# Reading an antibody interface through its mutants

The starting design is an antibody Fv that sits across helices, strands and loops of its target, the ribosomal protein/NADH dehydrogenase domain-containing protein of *Tieghemiomyces parasiticus*.

Target sequence: MSLPLRVQKVVKNLITGPGAVALPKRVAEIAVQFPKKGGNITAKQFAETIVPRLQFSNPQVHFSVGRLGTGWDEGINVVFDDATQANIPVGDGNLEEVYKNFTEAVAEGPAPST

Starting design: VH: DVQLQESGPSLVKPSQTLSLTCSVTGDSIEYNQWSWIRKFPGNRLEYMGYVSFVGMTYYNPSLKSRISITRDTSKNQYYLDLNSVTTEDTATYYCANLPQGYWGQGTLVTVSA VL: DIVLTQSPATLSVTPGNSVSLSCRASQSIKARLHWYQQKSHESPRLLIKYARILQSGIPSRFRGRGRGTRFRLSINSVETEDFGMYFCQQSYSQNLTFGGGTKLEIK

Binder residues carry H: for the heavy chain or L: for the light chain, and target residues have no prefix. Numbering is sequential along each chain. All structures and effects described here come from computation and remain unverified predictions.

In the heavy chain, H:Phe53, H:Val54 and H:Met56 cover a helical surface around Pro52 and Phe56, while H:Tyr31 and H:Asn32 meet the strand residue Val65. In the light chain, L:Tyr50 lies against Ala28, Glu29, Val79 and Ala83, with salt bridges from L:Lys49 to Glu29 and from L:Arg32 to Asp81. Each mutant is made from, and compared with, the best design so far, called the working design.

## 1. H:Gly26 to Arg and H:Phe53 to Tyr

Should this mutant bind worse than the starting design? No, it is predicted to bind about as well, and it is not adopted.

In CDR-H2, the tyrosine hydrogen-bonds to the Ala47 backbone and exchanges Glu48 contact for Val51 and Gln55. H:Ser52 loses its hydrogen bond to Gln55, possibly cancelling any gain. The CDR-H1 arginine finds no lasting partner.

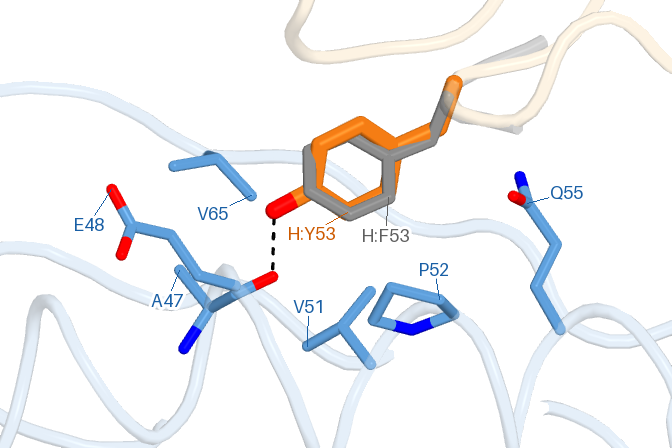
H:Phe53 to Tyr, with the old side chain gray, the new one orange, and target residues including Ala47, Pro52 and Gln55 blue. The close-ups each come from a single predicted structure, whose polar contacts are dashed; the description keeps to bonds found in a majority of the models.

## 2. L:Tyr50 to Trp and L:Gln94 to His

Can these mutations be regarded as beneficial? No, they are predicted to be severely detrimental.

The CDR-L2 tyrosine hydrogen-bonds to Glu29, and the CDR-L3 glutamine touches Pro59. The mutant cannot be placed reliably on the target, so its contacts are unknown.

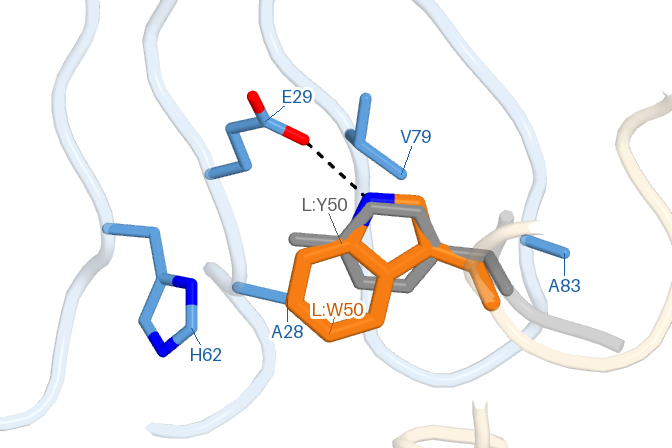
L:Tyr50 to Trp beside target Ala28, Glu29, Val79 and Ala83.

## 3. H:Tyr31 to Trp and H:Pro99 to Asp

Is this a gain-of-affinity pair? Yes, predicted affinity improves, and this becomes the working design.

In CDR-H1, tryptophan gives up the hydrogen bond to Glu48, keeps Val65 and reaches Phe34. In CDR-H3, where proline only grazes the target, aspartate hydrogen-bonds to His62, and neighbouring H:Gln100 gains a bond to the Val65 backbone. These polar links may outweigh the packing lost by H:Asn32 and H:Phe53, though neither mutation is tested alone.

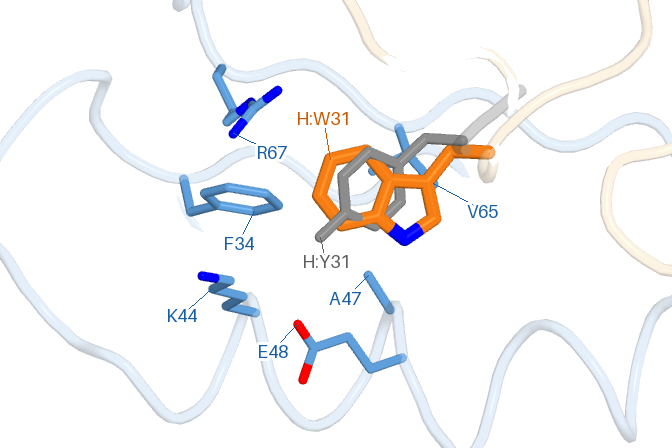
H:Tyr31 to Trp near target Phe34, Glu48 and Val65.

## 4. H:Met56 to Trp and H:Gln100 to Asn

Should we expect weaker binding than with the working design? Yes, binding is predicted to be far weaker.

No dependable bound arrangement emerges. Tryptophan may be too bulky where the flexible CDR-H2 methionine meets Phe56, or asparagine too short to reach the Val65 backbone.

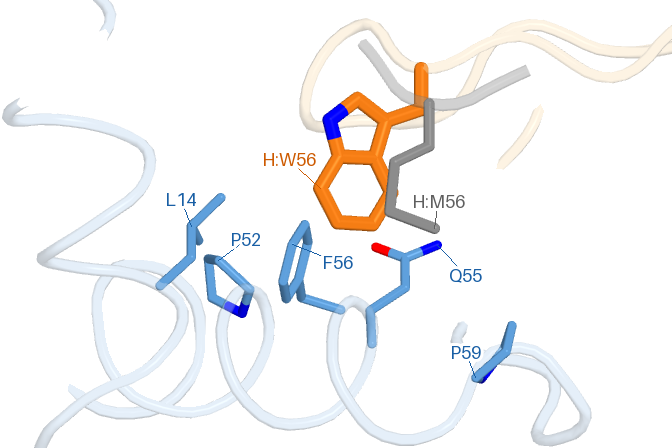
H:Met56 to Trp near target Gln55, Phe56 and Pro59.

## 5. L:Ala31 to Asp and L:Tyr50 to Lys

Does this pair help engage the target? No, it greatly harms modelled binding.

The mutant's position is uncertain, leaving only the old contacts as clues. L:Ala31 in CDR-L1 bonds backbone to backbone with Asp81 and touches Asp82, so another acid could be repelled. Lysine might suit Glu29, but lacks the flat ring that tyrosine lays against Ala28 and Val79.

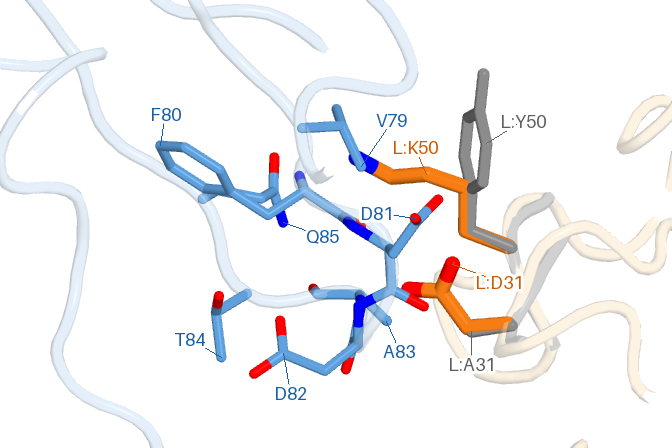
L:Tyr50 to Lys and L:Ala31 to Asp, overlaid on the earlier design's pose, near target Val79, Asp81 and Asp82.

## 6. H:Met56 to Phe and L:Tyr50 to Trp

Do these mutations raise affinity? No, computed affinity falls sharply.

Phenylalanine still meets Phe56. Tryptophan keeps a hydrogen bond to Glu29 and trades Ala83 for His62, while H:Asn32 loses its packing against Val65. These modest shifts do not explain so large a drop.

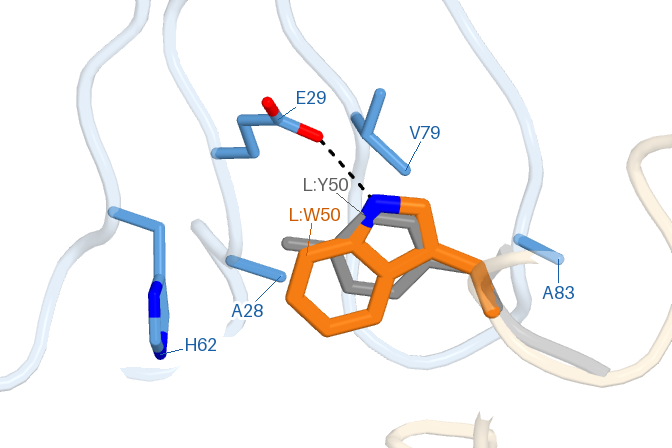
L:Tyr50 to Trp among target Glu29, His62, Val79 and Ala83.

## 7. H:Asn32 to Asp and H:Phe53 to Tyr

Is this mutant likely to bind worse? Yes, the prediction is far worse.

It has no trustworthy placement. H:Asn32 in CDR-H1 hydrogen-bonds to the Val65 backbone, and if its amide is the donor, aspartate cannot substitute. Tyrosine at H:53 is tolerated in mutant 1, which casts suspicion on the aspartate, although the background differs.

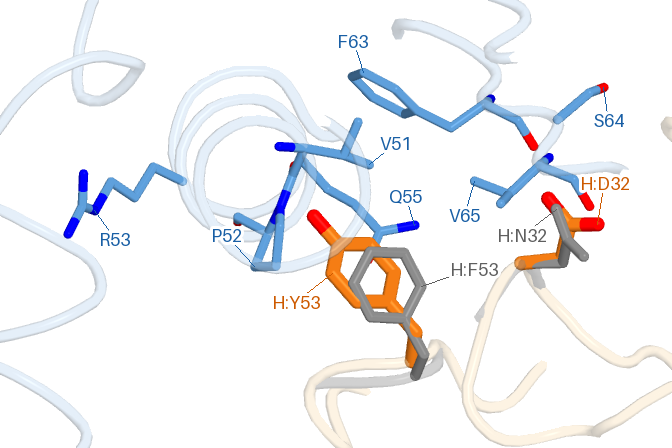
H:Phe53 to Tyr and H:Asn32 to Asp, overlaid on the earlier design's pose, near target Pro52, Gln55 and Val65.

## 8. L:Ile53 to Leu and L:Ser56 to Leu

Can these CDR-L2 mutations be counted as beneficial? Yes, predicted binding improves, and both join the working design.

L:Leu53 keeps the contact with Gln85. Where serine only skims the loop at Thr70 and Gly71, L:Leu56 rests against Thr70, plausibly burying more surface, though the credit cannot be divided. Elsewhere, L:Gln94 gains Gln60 and H:Trp31 loses Phe34.

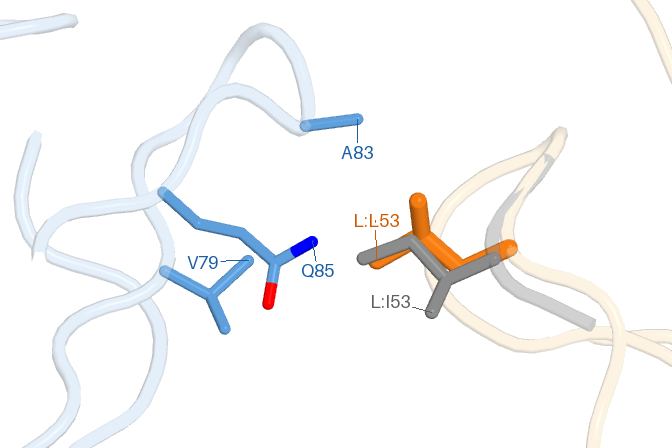
L:Ile53 to Leu beside target Val79, Ala83 and Gln85.

## 9. H:Asp99 to Pro and L:Gln94 to Leu

Does this pair bring a gain in affinity? No, it reduces predicted affinity.

Proline touches His62 but cannot reproduce the aspartate's hydrogen bond. Leucine meets Pro59 and Gln60 just as glutamine does, so the missing bond is the likelier cause.

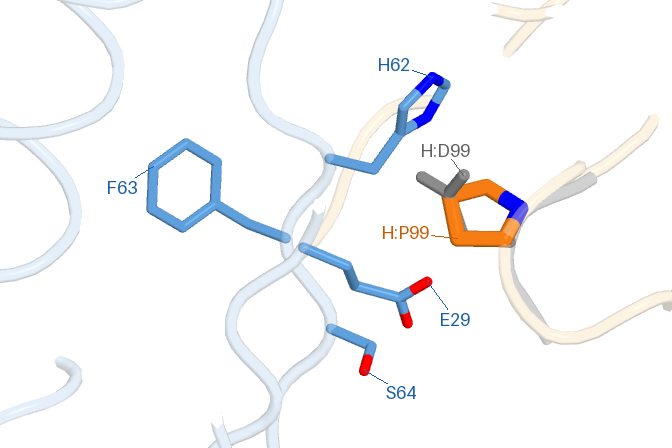
H:Asp99 to Pro beside target Glu29, His62, Phe63 and Ser64.

## 10. H:Phe53 to Leu and H:Val54 to Ile

Should these CDR-H2 mutations weaken binding? No, the mutant is expected to bind better, and it becomes the working design.

Leucine retains Val51, Pro52 and Gln55 and adds Phe63. Valine only brushes Leu14, whereas the larger isoleucine settles against Leu14, Pro52, Gln55 and Phe56. Together, the branched side chains seem to fit this largely hydrophobic patch more closely.

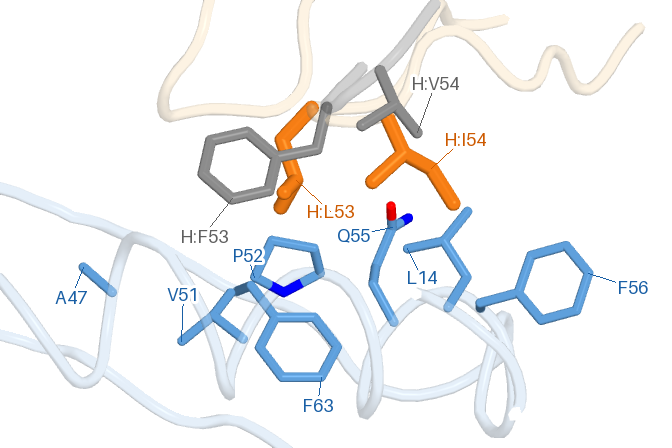
H:Phe53 to Leu and H:Val54 to Ile among target Leu14, Pro52, Phe56 and Phe63.

## 11. H:Asn32 to Asp and L:Leu53 to Phe

Is this pair good for target engagement? No, it is computed to be highly detrimental.

No reliable complex shows what becomes of the asparagine's bond to Val65 or the leucine's contact with Gln85. The aspartate shared with mutant 7 is again suspect, but the bulkier phenylalanine may contribute.

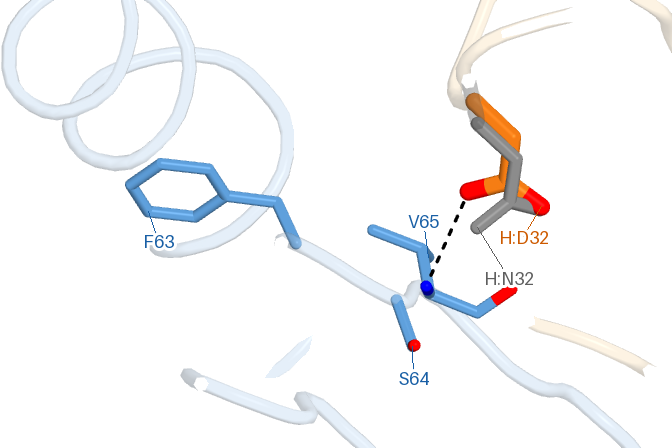
H:Asn32 to Asp beside target Phe63, Ser64 and Val65.

## 12. H:Asp99 to Pro and L:Tyr92 to Lys

Are these affinity-enhancing mutations? No, modelled affinity declines.

Neither residue at L:92 in CDR-L3 holds a contact with the target. Proline forfeits the His62 hydrogen bond, H:Gln100 loses its bond to Val65, and H:Leu53 leaves Pro52 and Phe63. As in mutant 9, the evidence points toward the loss of aspartate.

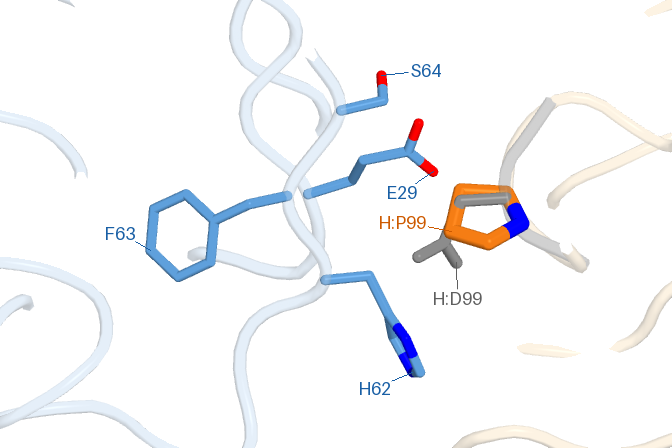
H:Asp99 to Pro with target Glu29 and His62 through Ser64.

## 13. H:Asp99 to Tyr and L:Arg52 to Tyr

Should this mutant bind less well than the working design? Yes, weaker binding is predicted.

The tyrosines keep contact with His62 and Ala83, respectively. However, the hydrogen bonds from H:Asp99 to His62, from L:Arg52 in CDR-L2 to the Asp82 backbone, and from H:Gln100 to Val65 all disappear. Ring packing apparently does not make up for them.

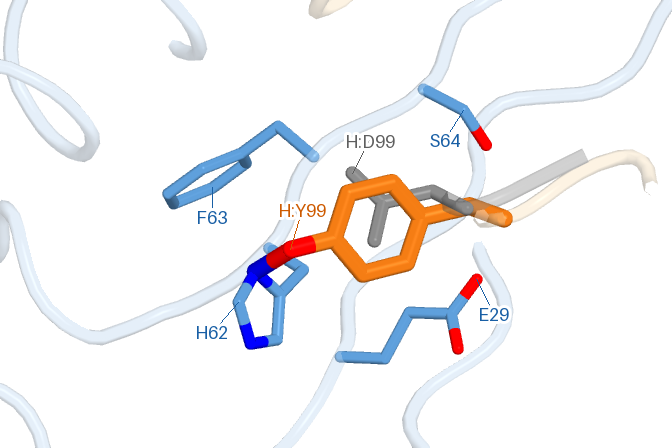
H:Asp99 to Tyr near target Glu29, His62 and Ser64.

## 14. H:Trp31 to Tyr and H:Gln100 to Arg

Can this pair be called beneficial? No, it makes little predicted difference, so the working design stays.

Tyrosine recovers the hydrogen bond to Glu48. Arginine exchanges the Val65 backbone bond for bonds to Gln33, Ser64, Thr70 and the Val32 backbone. Elsewhere, H:Gly26 bonds to Arg67 and H:Leu53 loses Phe63. The cost of stripping water from arginine may offset the extra bonds, or the mutations may cancel.

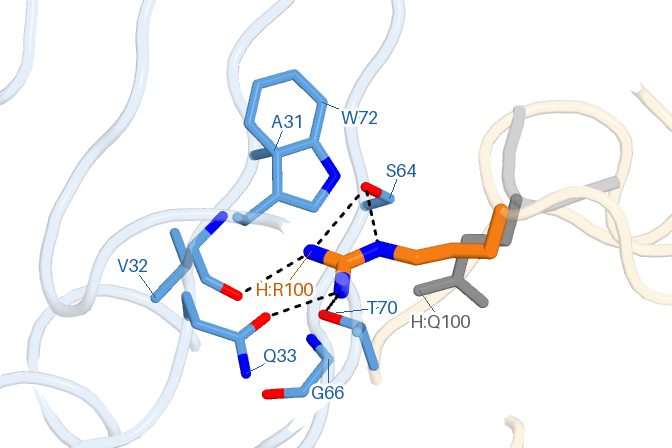
H:Gln100 to Arg among target Val32, Gln33, Ser64 and Thr70.

## 15. H:Asp27 to Gln and H:Ile54 to Gln

Does affinity rise with these glutamines? No, it is predicted to drop steeply.

H:27 in CDR-H1 stays at the fringe of the interface. H:Gln54 keeps only Leu14, losing Pro52, Gln55 and Phe56, while H:Leu53 loses Val51 and Phe63. A polar amide probably suits this greasy surface poorly.

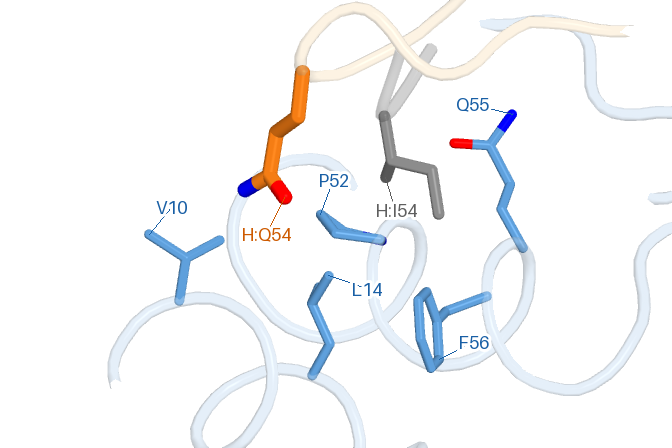
H:Ile54 to Gln near target Leu14, Pro52, Gln55 and Phe56.

## 16. H:Asp99 to Tyr and L:Tyr50 to Ser

Would this mutant bind worse? Yes, its computed binding is much worse.

The small serine touches only Ala83, abandoning Ala28, Val79 and Glu29. The hydrogen bonds from CDR-H3 to His62 and Val65 also vanish. The fall exceeds that of mutant 13, which shares H:Tyr99, suggesting that losing the L:Tyr50 side chain carries its own cost.

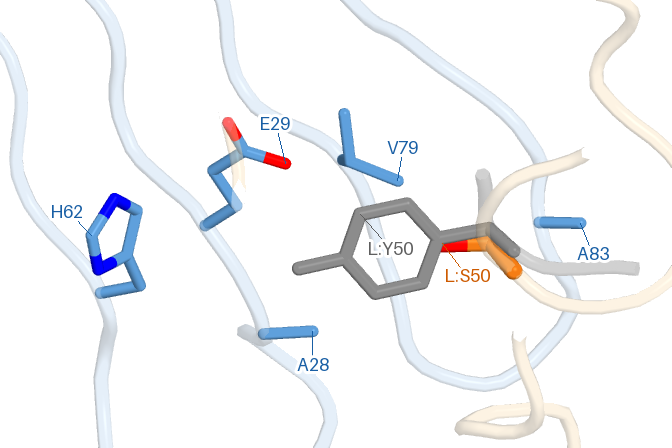
L:Tyr50 to Ser beside target Ala28, Glu29, Val79 and Ala83.

## 17. L:Leu56 to Ile and L:Ser91 to Thr

Do these mutations benefit binding? No, they are predicted to be inconsequential and are not carried forward.

Isoleucine covers Thr70 and Gly71 as leucine does, and the CDR-L3 threonine makes fuller contact with His62. H:Asp99 is no longer close to the like-charged Glu29, but H:Leu53 loses Phe63, so small gains and losses may balance.

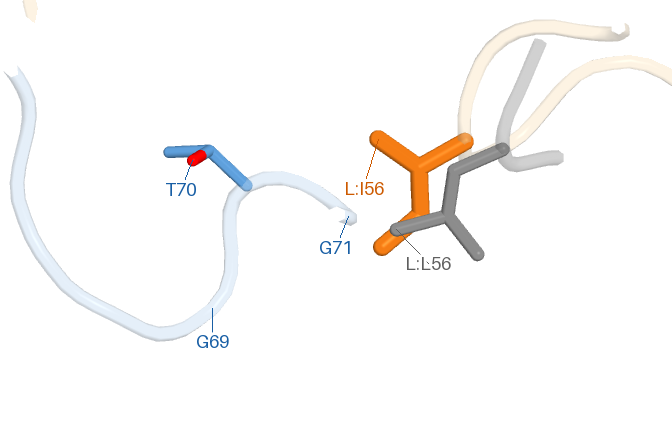
L:Leu56 to Ile beside target Gly69, Thr70 and Gly71.

## What the target asks of a binder

The best design overall is mutant 10, predicted to bind far better than the start, with a confidently modelled interface. It carries H:Tyr31 to Trp, H:Phe53 to Leu, H:Val54 to Ile, H:Pro99 to Asp, L:Ile53 to Leu and L:Ser56 to Leu.

Final design: VH: DVQLQESGPSLVKPSQTLSLTCSVTGDSIEWNQWSWIRKFPGNRLEYMGYVSLIGMTYYNPSLKSRISITRDTSKNQYYLDLNSVTTEDTATYYCANLDQGYWGQGTLVTVSA VL: DIVLTQSPATLSVTPGNSVSLSCRASQSIKARLHWYQQKSHESPRLLIKYARLLQLGIPSRFRGRGRGTRFRLSINSVETEDFGMYFCQQSYSQNLTFGGGTKLEIK

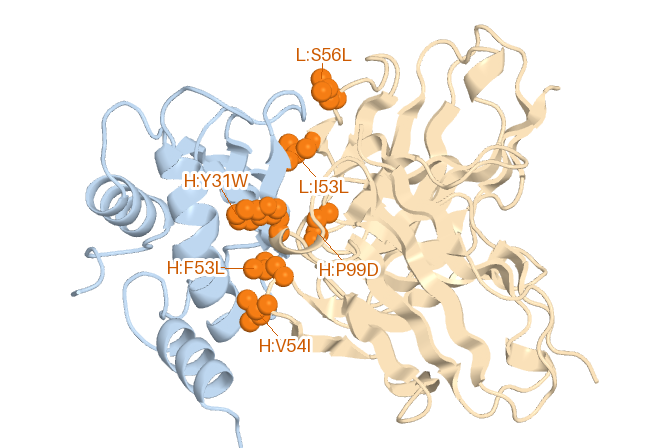
The whole final complex, with the target pale blue, the binder pale orange and the side chains that differ from the start as orange spheres.

Because the mutations come in pairs, preferences at single positions are inferences. On the helical patch around Pro52 and Phe56, the predictions favor aliphatic side chains: leucine at H:53, isoleucine at H:54 and methionine at H:56. Along the strand from His62 to Val65, they favor hydrogen bonding from H:Asn32 and H:Asp99, despite the latter's closeness to Glu29, with an aromatic at H:31 and a long polar side chain at H:100.

In the light chain, they favor keeping L:Tyr50, the salt bridges from L:Arg32 and L:Lys49, and the bond from L:Arg52 to the Asp82 backbone. Leucine or isoleucine at L:56 extends the interface to the Thr70 loop.

The predictions argue against replacing L:Tyr50 or H:Asp99, since every mutant that does so fares worse. They also disfavor designs with aspartate at H:32 or L:31, glutamine at H:54, or an aromatic ring at H:56.